The target is mitogen-activated protein kinase kinase kinase 7-like isoform X1 from the nasuta subgroup, possibly a single domain of it: MTKMVGEFYYMAPEIVEVSKYTEKCDVYSFGIILWEVMSRKKPFYNLENKTSYFILNKVIEGLRPDVNDLNDVNGIQNSAQIKMWITNCWDADPEKRPTMHELMTNFTHIV

The starting binder is a nanobody, numbered sequentially along its chain: DVQLQASGGGSVQAGGSLRLSCVASQNISDFIILGWYRQVPGSQRERVALILGDNKLYAGSVEGRFTISRDNAKNSIYLQMNNLKPEDSAVYYCRAFGDDDYWGQGTQVTVSS

Structure prediction before any mutation:
Amino acid sequence: MTKMVGEFYYMAPEIVEVSKYTEKCDVYSFGIILWEVMSRKKPFYNLENKTSYFILNKVIEGLRPDVNDLNDVNGIQNSAQIKMWITNCWDADPEKRPTMHELMTNFTHIV
Amino acid sequence: DVQLQASGGGSVQAGGSLRLSCVASQNISDFIILGWYRQVPGSQRERVALILGDNKLYAGSVEGRFTISRDNAKNSIYLQMNNLKPEDSAVYYCRAFGDDDYWGQGTQVTVSS
């Protein structure tokens, strides 16, 4: 992960907790980005406190962008598969996240 | 390339105190995570105390007993450890994370009952 300061919204929690980098950290970031694209909203836009400390601490505890923001975007309902895909990408357990290969395979069927 | 030198570990009886130091070879003001982790053999490295911007985050097991601090002029991070318990025995590693992820070599803390 080579993102600069200010990208903490996309940072996988295990980078903070255990310092283990794998490609699963990029899968996490992809899940947050996909949520942002499909919801047309910024991650955590609805929180009063957006400081890096608060967001990172809450993400370690399980906080994620609100999946209800995916239900009705400009009158269009996102598929259950897209919602499942997003939530799998940001699973707290890196081993439960899909591989980047699995994402590419599923993404080409949806796009 | 940043190098981190950890020091200050040692042996102490339960209830005692130690102060860990970590000196960076370069400016530490630009890192998004600065702090201390610990590891016992056979376990995962765990977060102990971090500085995130202007805020501090402690593991629940050390809150109230440990204090993290920084001195930007000396490129240093400190961990004051008070009221030490045998379960605090571990190798303590300092970390500086930003564009890259840097770790110190570790310093052993041993707390005897």
């Amino acid at each position: 992960m080579t993102k600069m300061v200010g990208e903490f919204y996309y940072m996988a929690p295990e980078i903070v907790e255990v310092s283990k980098y794998t490609e699963k950290c990029d899968v996490y970031s992809f899940g947050i980005i996909l949520w942002e694209v499909m919801s047309r909203k910024k991650p955590f836009y609805n929180l009063e406190n957006k400081t890096s400390y608060f967001i990172l601490n809450k993400v370690i505890e399980g906080l994620r962008p609100d999946v209800n923001d995916l239900n009705d975007v400009n009158g269009i309902q996102n598929s259950a598969q897209i919602k499942m895909w997003i939530t799998n990408c940001w699973d707290a357990d890196p081993e439960k996240r899909p591989t980047m290969h699995e994402l590419m395979t599923n993404f080409t069927h949806i796009v | 390339d940043v190098q981190l030198q950890a020091s200050g570990g040692g042996s102490v009886q339960a209830g005692g105190s130690l102060r860990l130091s970590c000196v960076a070879s370069q400016n530490i003001s630009d890192f998004i995570i600065l702090g201390w982790y610990r590891q016992v053999p056979g376990s995962q490295r765990e977060r102990v105390a971090l500085i995130l911007g202007d805020n501090k985050l402690y593991a629940g097991s050390v809150e109230g007993r440990f204090t993290i601090s920084r001195d930007n002029a000396k490129n240093s991070i400190y961990l004051q450890m008070n009221n030490l318990k045998p379960e605090d025995s571990a190798v303590y590693y300092c970390r500086a994370f930003g564009d890259d992820d840097y770790w110190g070599q570790g310093t052993q803390v041993t707390v005897s009952s």

All structures and binding outcomes here are computational predictions, and none has been measured.

The first variant introduces L52I/L57R/D100F into CDR2 and CDR3 of the starting binder, which has no reliable placement on the target. Predicted binding is greatly improved, and this variant becomes the current lead. I52 packs against target Y53, L56 and N57, with a backbone hydrogen bond to N57. R57 hydrogen-bonds to target N57, rests on I60 and forms a salt bridge with E61, while F100 touches target K3. Hydrophobic packing beside a complementary charge pair probably anchors CDR2, although the contributions cannot be separated.

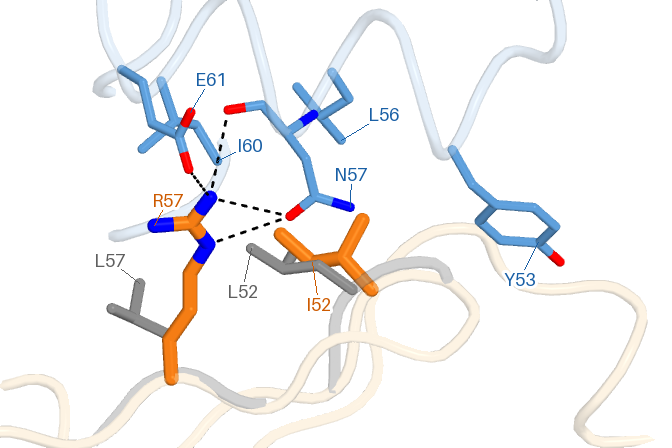
L52I/L57R near target Y53, L56, N57, I60 and E61, with the old binder laid onto the new pose, old side chains gray, new ones orange and target residues blue. Here and below, any dashes link polar atoms that lie close in one sampled model; the discussion ignores those that don't recur across predictions.

I32Y/N55K/R57Q changes I32, which packs against target F8, S52, Y53 and L56, along with N55, which touches target N57, and the salt-bridging R57. The predicted loss is large, and the binder can no longer be placed reliably. Tyrosine may be too bulky for its site, and glutamine lacks the charge to complement target E61.

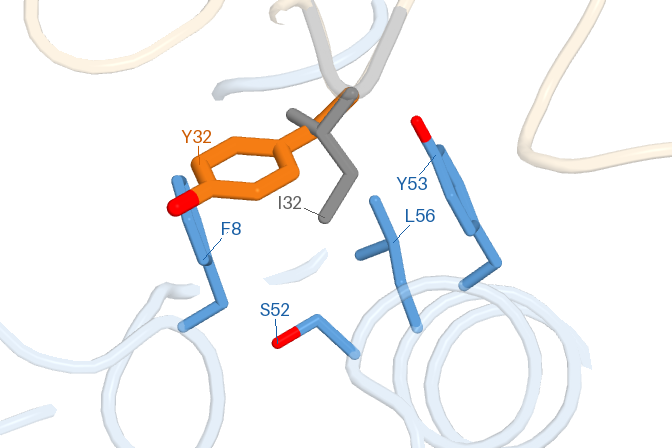
I32Y laid onto the earlier pose, beside target F8, S52, Y53 and L56.

I52L/R57L/F100R restores the original leucines where the lead grips target N57 and replaces the phenylalanine touching target K3. Predicted binding is reduced. The binder shifts, L52 keeps only target Y53 and L56, and L57 touches only Y53. New framework contacts with target E17 and S19 apparently do not repay the missing hydrogen bonds, salt bridge and binder I32 packing.

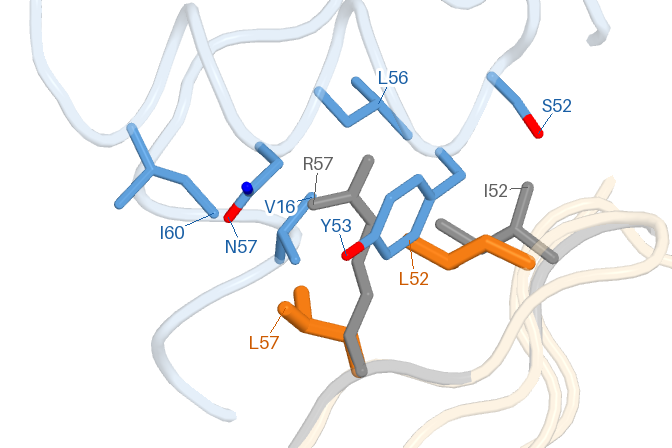
I52L/R57L near target Y53, L56, N57 and I60, with the old binder laid onto the new pose.

G98S adds a small side chain to a CDR3 glycine that grazes target M4 and F8. The mutation is expected to hurt. S98 makes no lasting contact, so the contacts explain little; the loop may need a backbone shape that glycine adopts more easily.

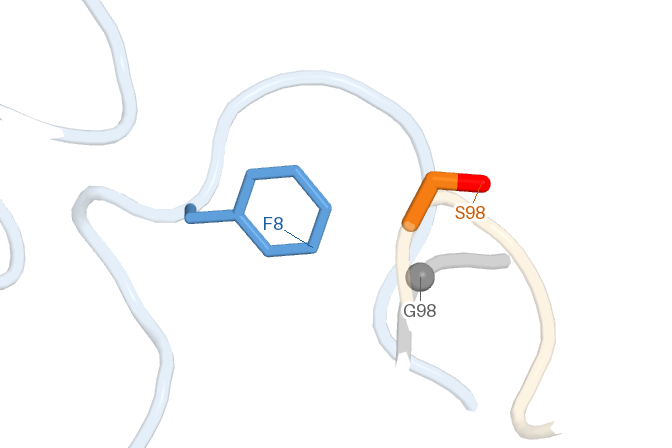
G98S beside target F8.

L50S replaces a CDR2 leucine that only brushes target V16. The modelled interface improves, and S50 joins the current lead. Serine touches target V16 just as lightly, so no new contact accounts for the gain. A smaller side chain may let neighboring residues settle against the target.

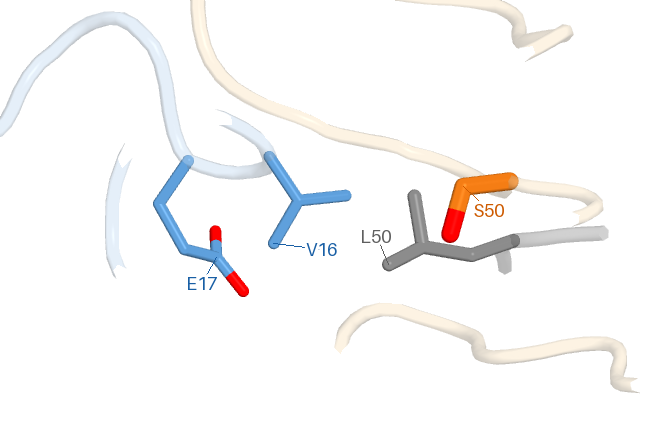
L50S beside target V16 and E17.

S29E/N55T alters S29 in CDR1, whose backbone hydrogen-bonds to target Y53, and N55 in CDR2, which rests on target N57. The pair is predicted to be beneficial and is carried forward. E29 keeps the backbone bond, T55 adds a hydrogen bond to target N57 while still packing against it, and framework Y37 now packs against target V16. Threonine's combination of hydroxyl and methyl groups plausibly suits this site, but either mutation could be responsible.

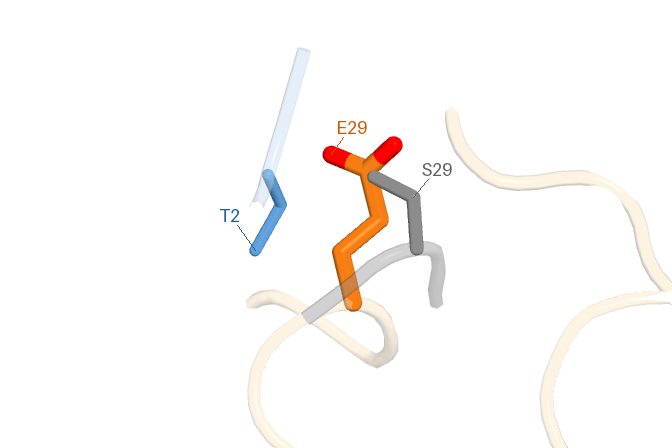
S29E beside target T2.

I32L changes the branching of the CDR1 side chain nestled among target M4, F8, S52, Y53 and L56. Predicted binding is essentially unchanged, and the lead keeps I32. Leucine retains all these partners except M4, while framework Y37 and R45 lose their packing against target V16 and S19. The site seems to accept another aliphatic residue of the same size.

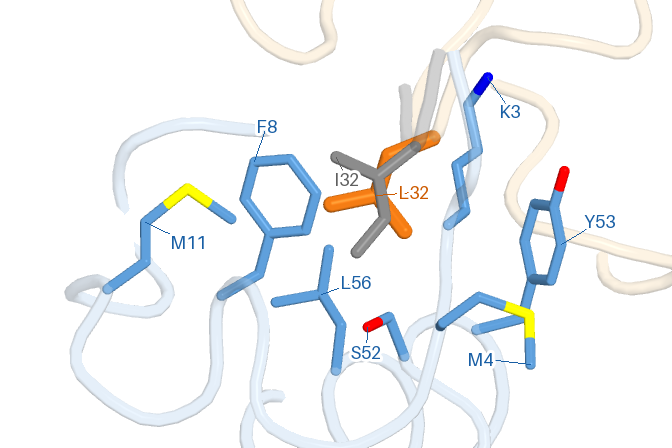
I32L among target M4, F8, S52, Y53 and L56.

I32V/G53L shortens that same isoleucine and enlarges a CDR2 glycine lying lightly against target Y53. The pair is predicted to be strongly deleterious, and no dependable binding arrangement emerges. Valine may underfill the hydrophobic site, or leucine may crowd the space beside target Y53.

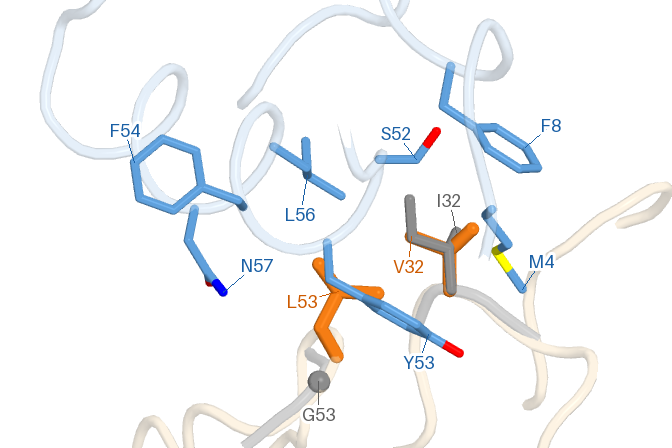
I32V/G53L laid onto the earlier pose, near target F8, S52, Y53 and L56.

E29D/F31N/T55S changes E29 and F31, whose backbones hydrogen-bond to target Y53, and T55, a partner of target N57. The modelled interface deteriorates sharply. In a shifted pose, both backbone bonds vanish and binder I32 leaves target F8, S52 and Y53. S55 keeps its hydrogen bond but, lacking the methyl group, not its packing. The CDR1 side chains may matter because they hold the backbone in position.

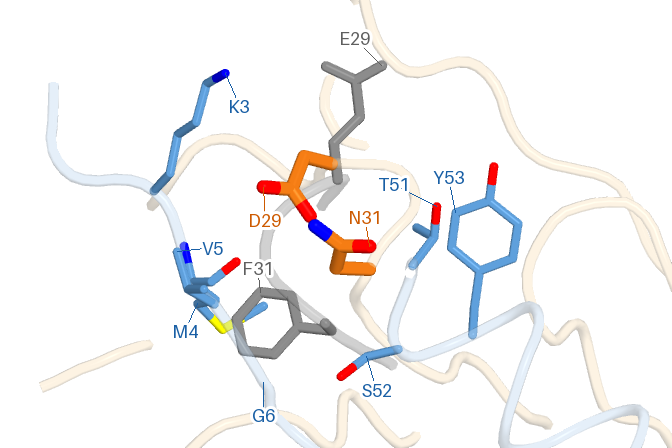
E29D/F31N near target M4, S52 and Y53, with the old binder laid onto the new pose.

I52D/D99L replaces I52, which packs against target V16, Y53, L56 and N57, and D99, which lies near the like charge of target E7. Predicted binding is greatly reduced, leaving no credible docked structure. The cost of burying a carboxylate against a largely hydrophobic surface probably outweighs any relief of repulsion.

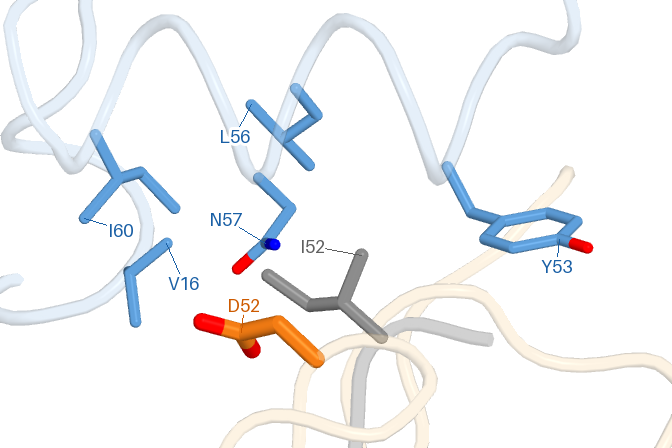
I52D among target V16, Y53, L56, N57 and I60.

I32L/R57Y/F97L combines the earlier leucine swap near target F8 with mutations of R57, paired with target E61, and F97, packed against target M11 and I15. A large predicted loss follows. Y57 still reaches target N57 and I60 but cannot form the salt bridge, L97 merely grazes target M4, and binder E29 loses its backbone bond. Since I32L alone is about neutral, the other two mutations are the likelier causes.

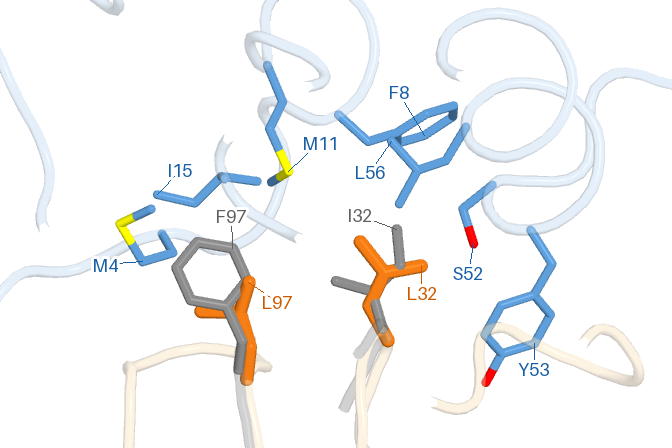
I32L/F97L near target M4, F8, M11, I15 and L56.

I32N/T55S/D99Y alters the isoleucine in the hydrophobic site, the threonine on target N57 and the aspartate near target E7. The combination is expected to hurt considerably. N32 retains only target M4 and F8, S55 keeps just its hydrogen bond, and Y99 scarcely reaches target M4. Binder E29 and I52 also lose their backbone bonds. A polar amide is probably a poor substitute for isoleucine between these nonpolar side chains.

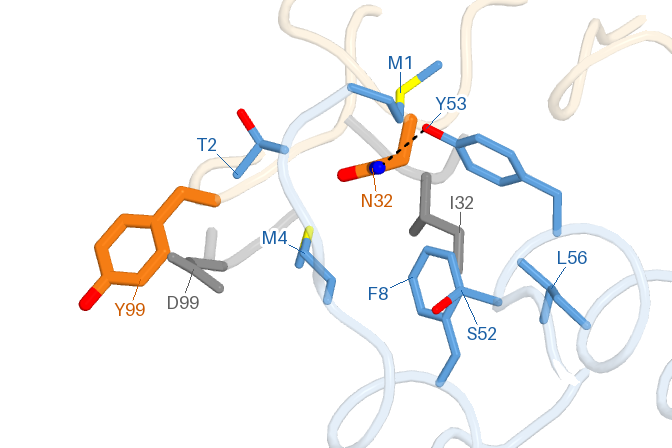
I32N/D99Y near target M4, F8, S52, Y53 and L56.

I33V/G98K trims a CDR1 isoleucine packed against target V16 and L56 and replaces the glycine skimming target F8. Predicted binding is reduced. V33 has only a glancing contact with target V16, and K98 finds no stable partner, while binder Y37 and R95 rearrange their contacts around target V16 to S19. Both thinner packing and the loss of glycine may contribute.

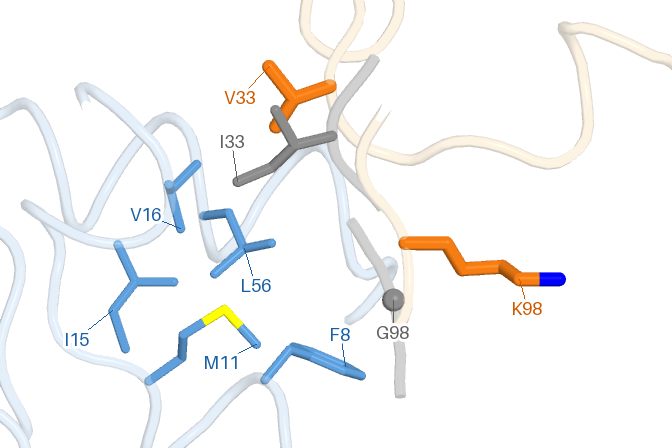
I33V/G98K near target F8, V16 and L56.

R95M replaces the CDR3 arginine that hydrogen-bonds to the backbone of target I15. This single mutation brings a large predicted loss. M95 makes no persistent contact, and the effect spreads to CDR1, where E29 loses its bond to target Y53 and I32 parts from target S52 and L56. Methionine's side chain cannot donate a hydrogen bond, which suggests that the arginine's bond helps orient the whole binder.

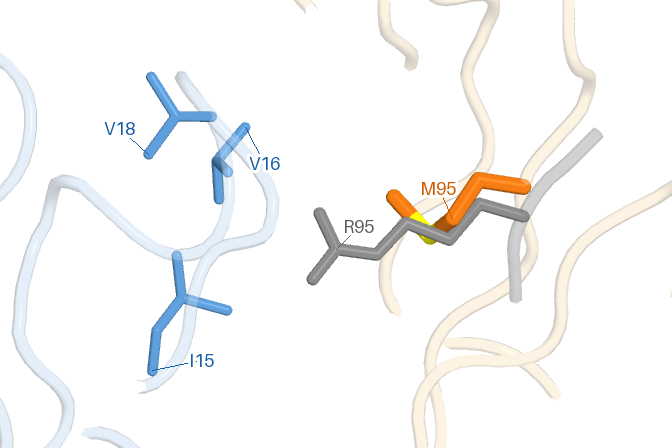
R95M beside target I15, V16 and V18.

G53K/G98F puts large side chains on the glycines that lightly touch target Y53 and F8. The modelled interface deteriorates markedly. K53 and F98 do pack against those respective residues, but binder Y37 and I52 lose their packing with target V16, and binder R45 leaves target S19. Added bulk seems to gain local contact by prying away other parts of the interface.

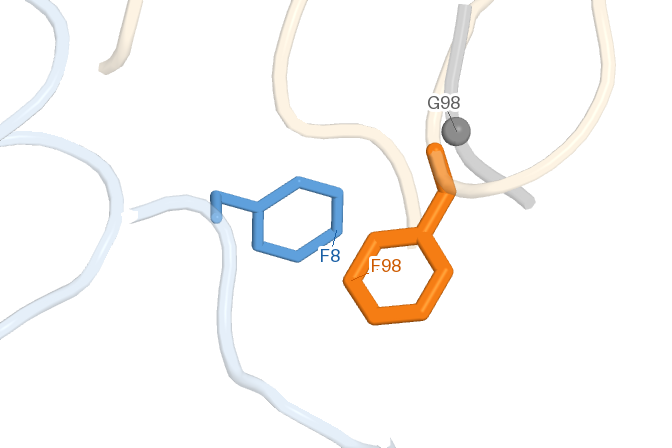
G98F beside target F8.

D30Y/R95W/G98W places aromatic residues at D30, which brushes target M4, at R95, bonded to target I15, and at G98, near target F8. Predicted binding is much reduced. Y30 has no settled contact and the tryptophans touch only lightly, while framework Y37 moves from target V16 to V18 and S19. Losing the arginine's hydrogen bond could be enough to explain the result.

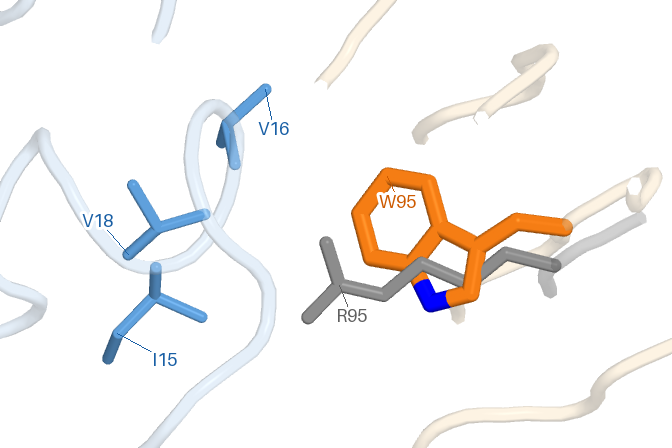
R95W beside target I15, V16 and V18.

R95I/G98N tries smaller replacements for the same arginine and glycine, next to target I15 and F8. These too are predicted to be strongly deleterious. Neither new residue engages the target steadily, and binder E29, Y37 and R45 all lose contacts. Like methionine, isoleucine has no side-chain donor for the target backbone, a likely reason for the loss.

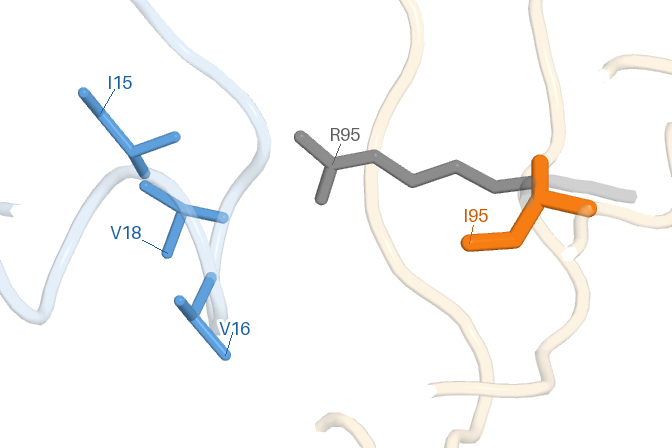
R95I beside target I15, V16 and V18.

I32T/R57E introduces a hydroxyl into the site lined by target F8, Y53 and L56 and reverses the charge facing target E61. The predicted loss is again large. T32 hydrogen-bonds to target S52 and packs against it but gives up the surrounding hydrophobic contacts, and E57 disengages, probably repelled by target E61. The new hydrogen bond appears to be poor compensation.

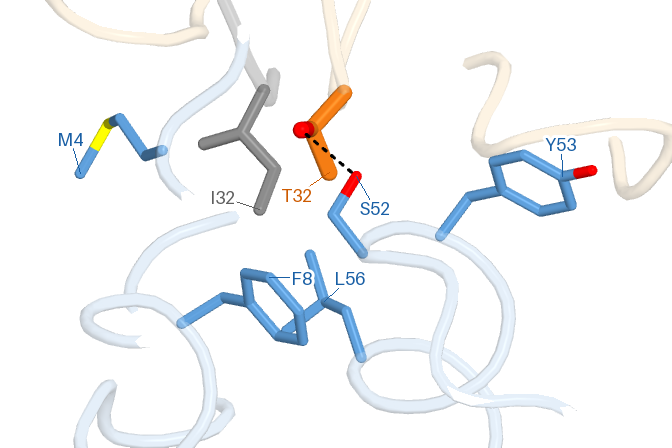
I32T among target M4, F8, S52, Y53 and L56.

S50L/F97L restores leucine where serine grazes target V16 and removes the aromatic ring resting on target M11 and I15. Predicted binding is greatly reduced. L50 packs against target V16, but binder I52 loses that contact, L97 no longer holds the target, and binder E29 loses its backbone bond. Reversing the favorable L50S probably costs something, and leucine at 97 seems to lack phenylalanine's reach.

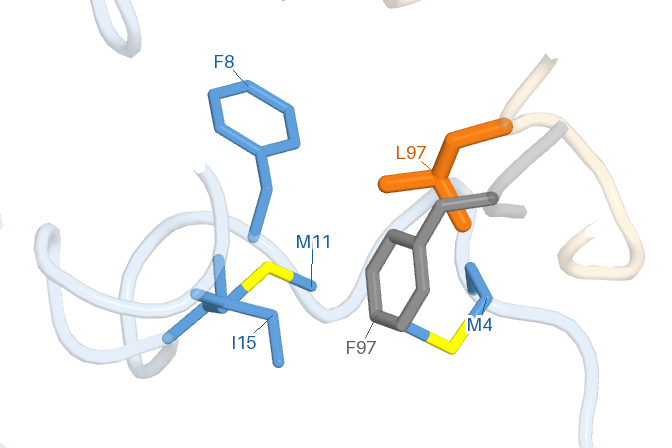
F97L near target M4, F8, M11 and I15.

The best design overall carries S29E/L50S/L52I/N55T/L57R/D100F, with a confidently modelled interface and predicted binding far better than at the start: DVQLQASGGGSVQAGGSLRLSCVASQNIEDFIILGWYRQVPGSQRERVASIIGDTKRYAGSVEGRFTISRDNAKNSIYLQMNNLKPEDSAVYYCRAFGDFDYWGQGTQVTVSS

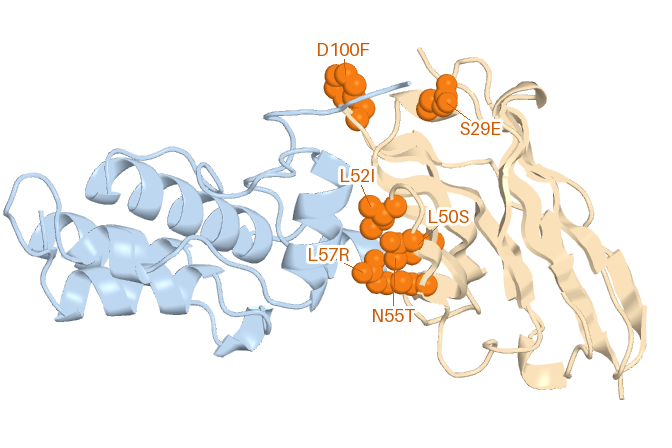
The final complex, with the target pale blue, the binder pale orange and side chains that differ from the start as orange spheres.

The predictions favor a binder that covers the target's hydrophobic surface around F8, V16, Y53 and L56 with medium-sized aliphatic side chains: isoleucine or leucine at 32, and isoleucine at 33 and 52. Binder F97 extends this packing to target M11 and I15. Polar contacts surround that core. Binder R95 bonds to the backbone of target I15, T55 and R57 engage target N57, and R57 pairs with target E61. The backbones of binder E29 and F31 hold target Y53, while framework Y37, R45, R47 and W103 cover target V16, E17 and S19.

Single mutations give the clearest support for arginine at binder position 95, glycine at 98 and serine over leucine at 50. Combined mutations suggest, less directly, avoiding polar residues at 32 and 52, removal of the positive charge at 57 or the ring at 97, and bulk at 53. The predictions favor keeping binder positions 50, 53 and 98 small, even where a larger side chain would add a contact of its own.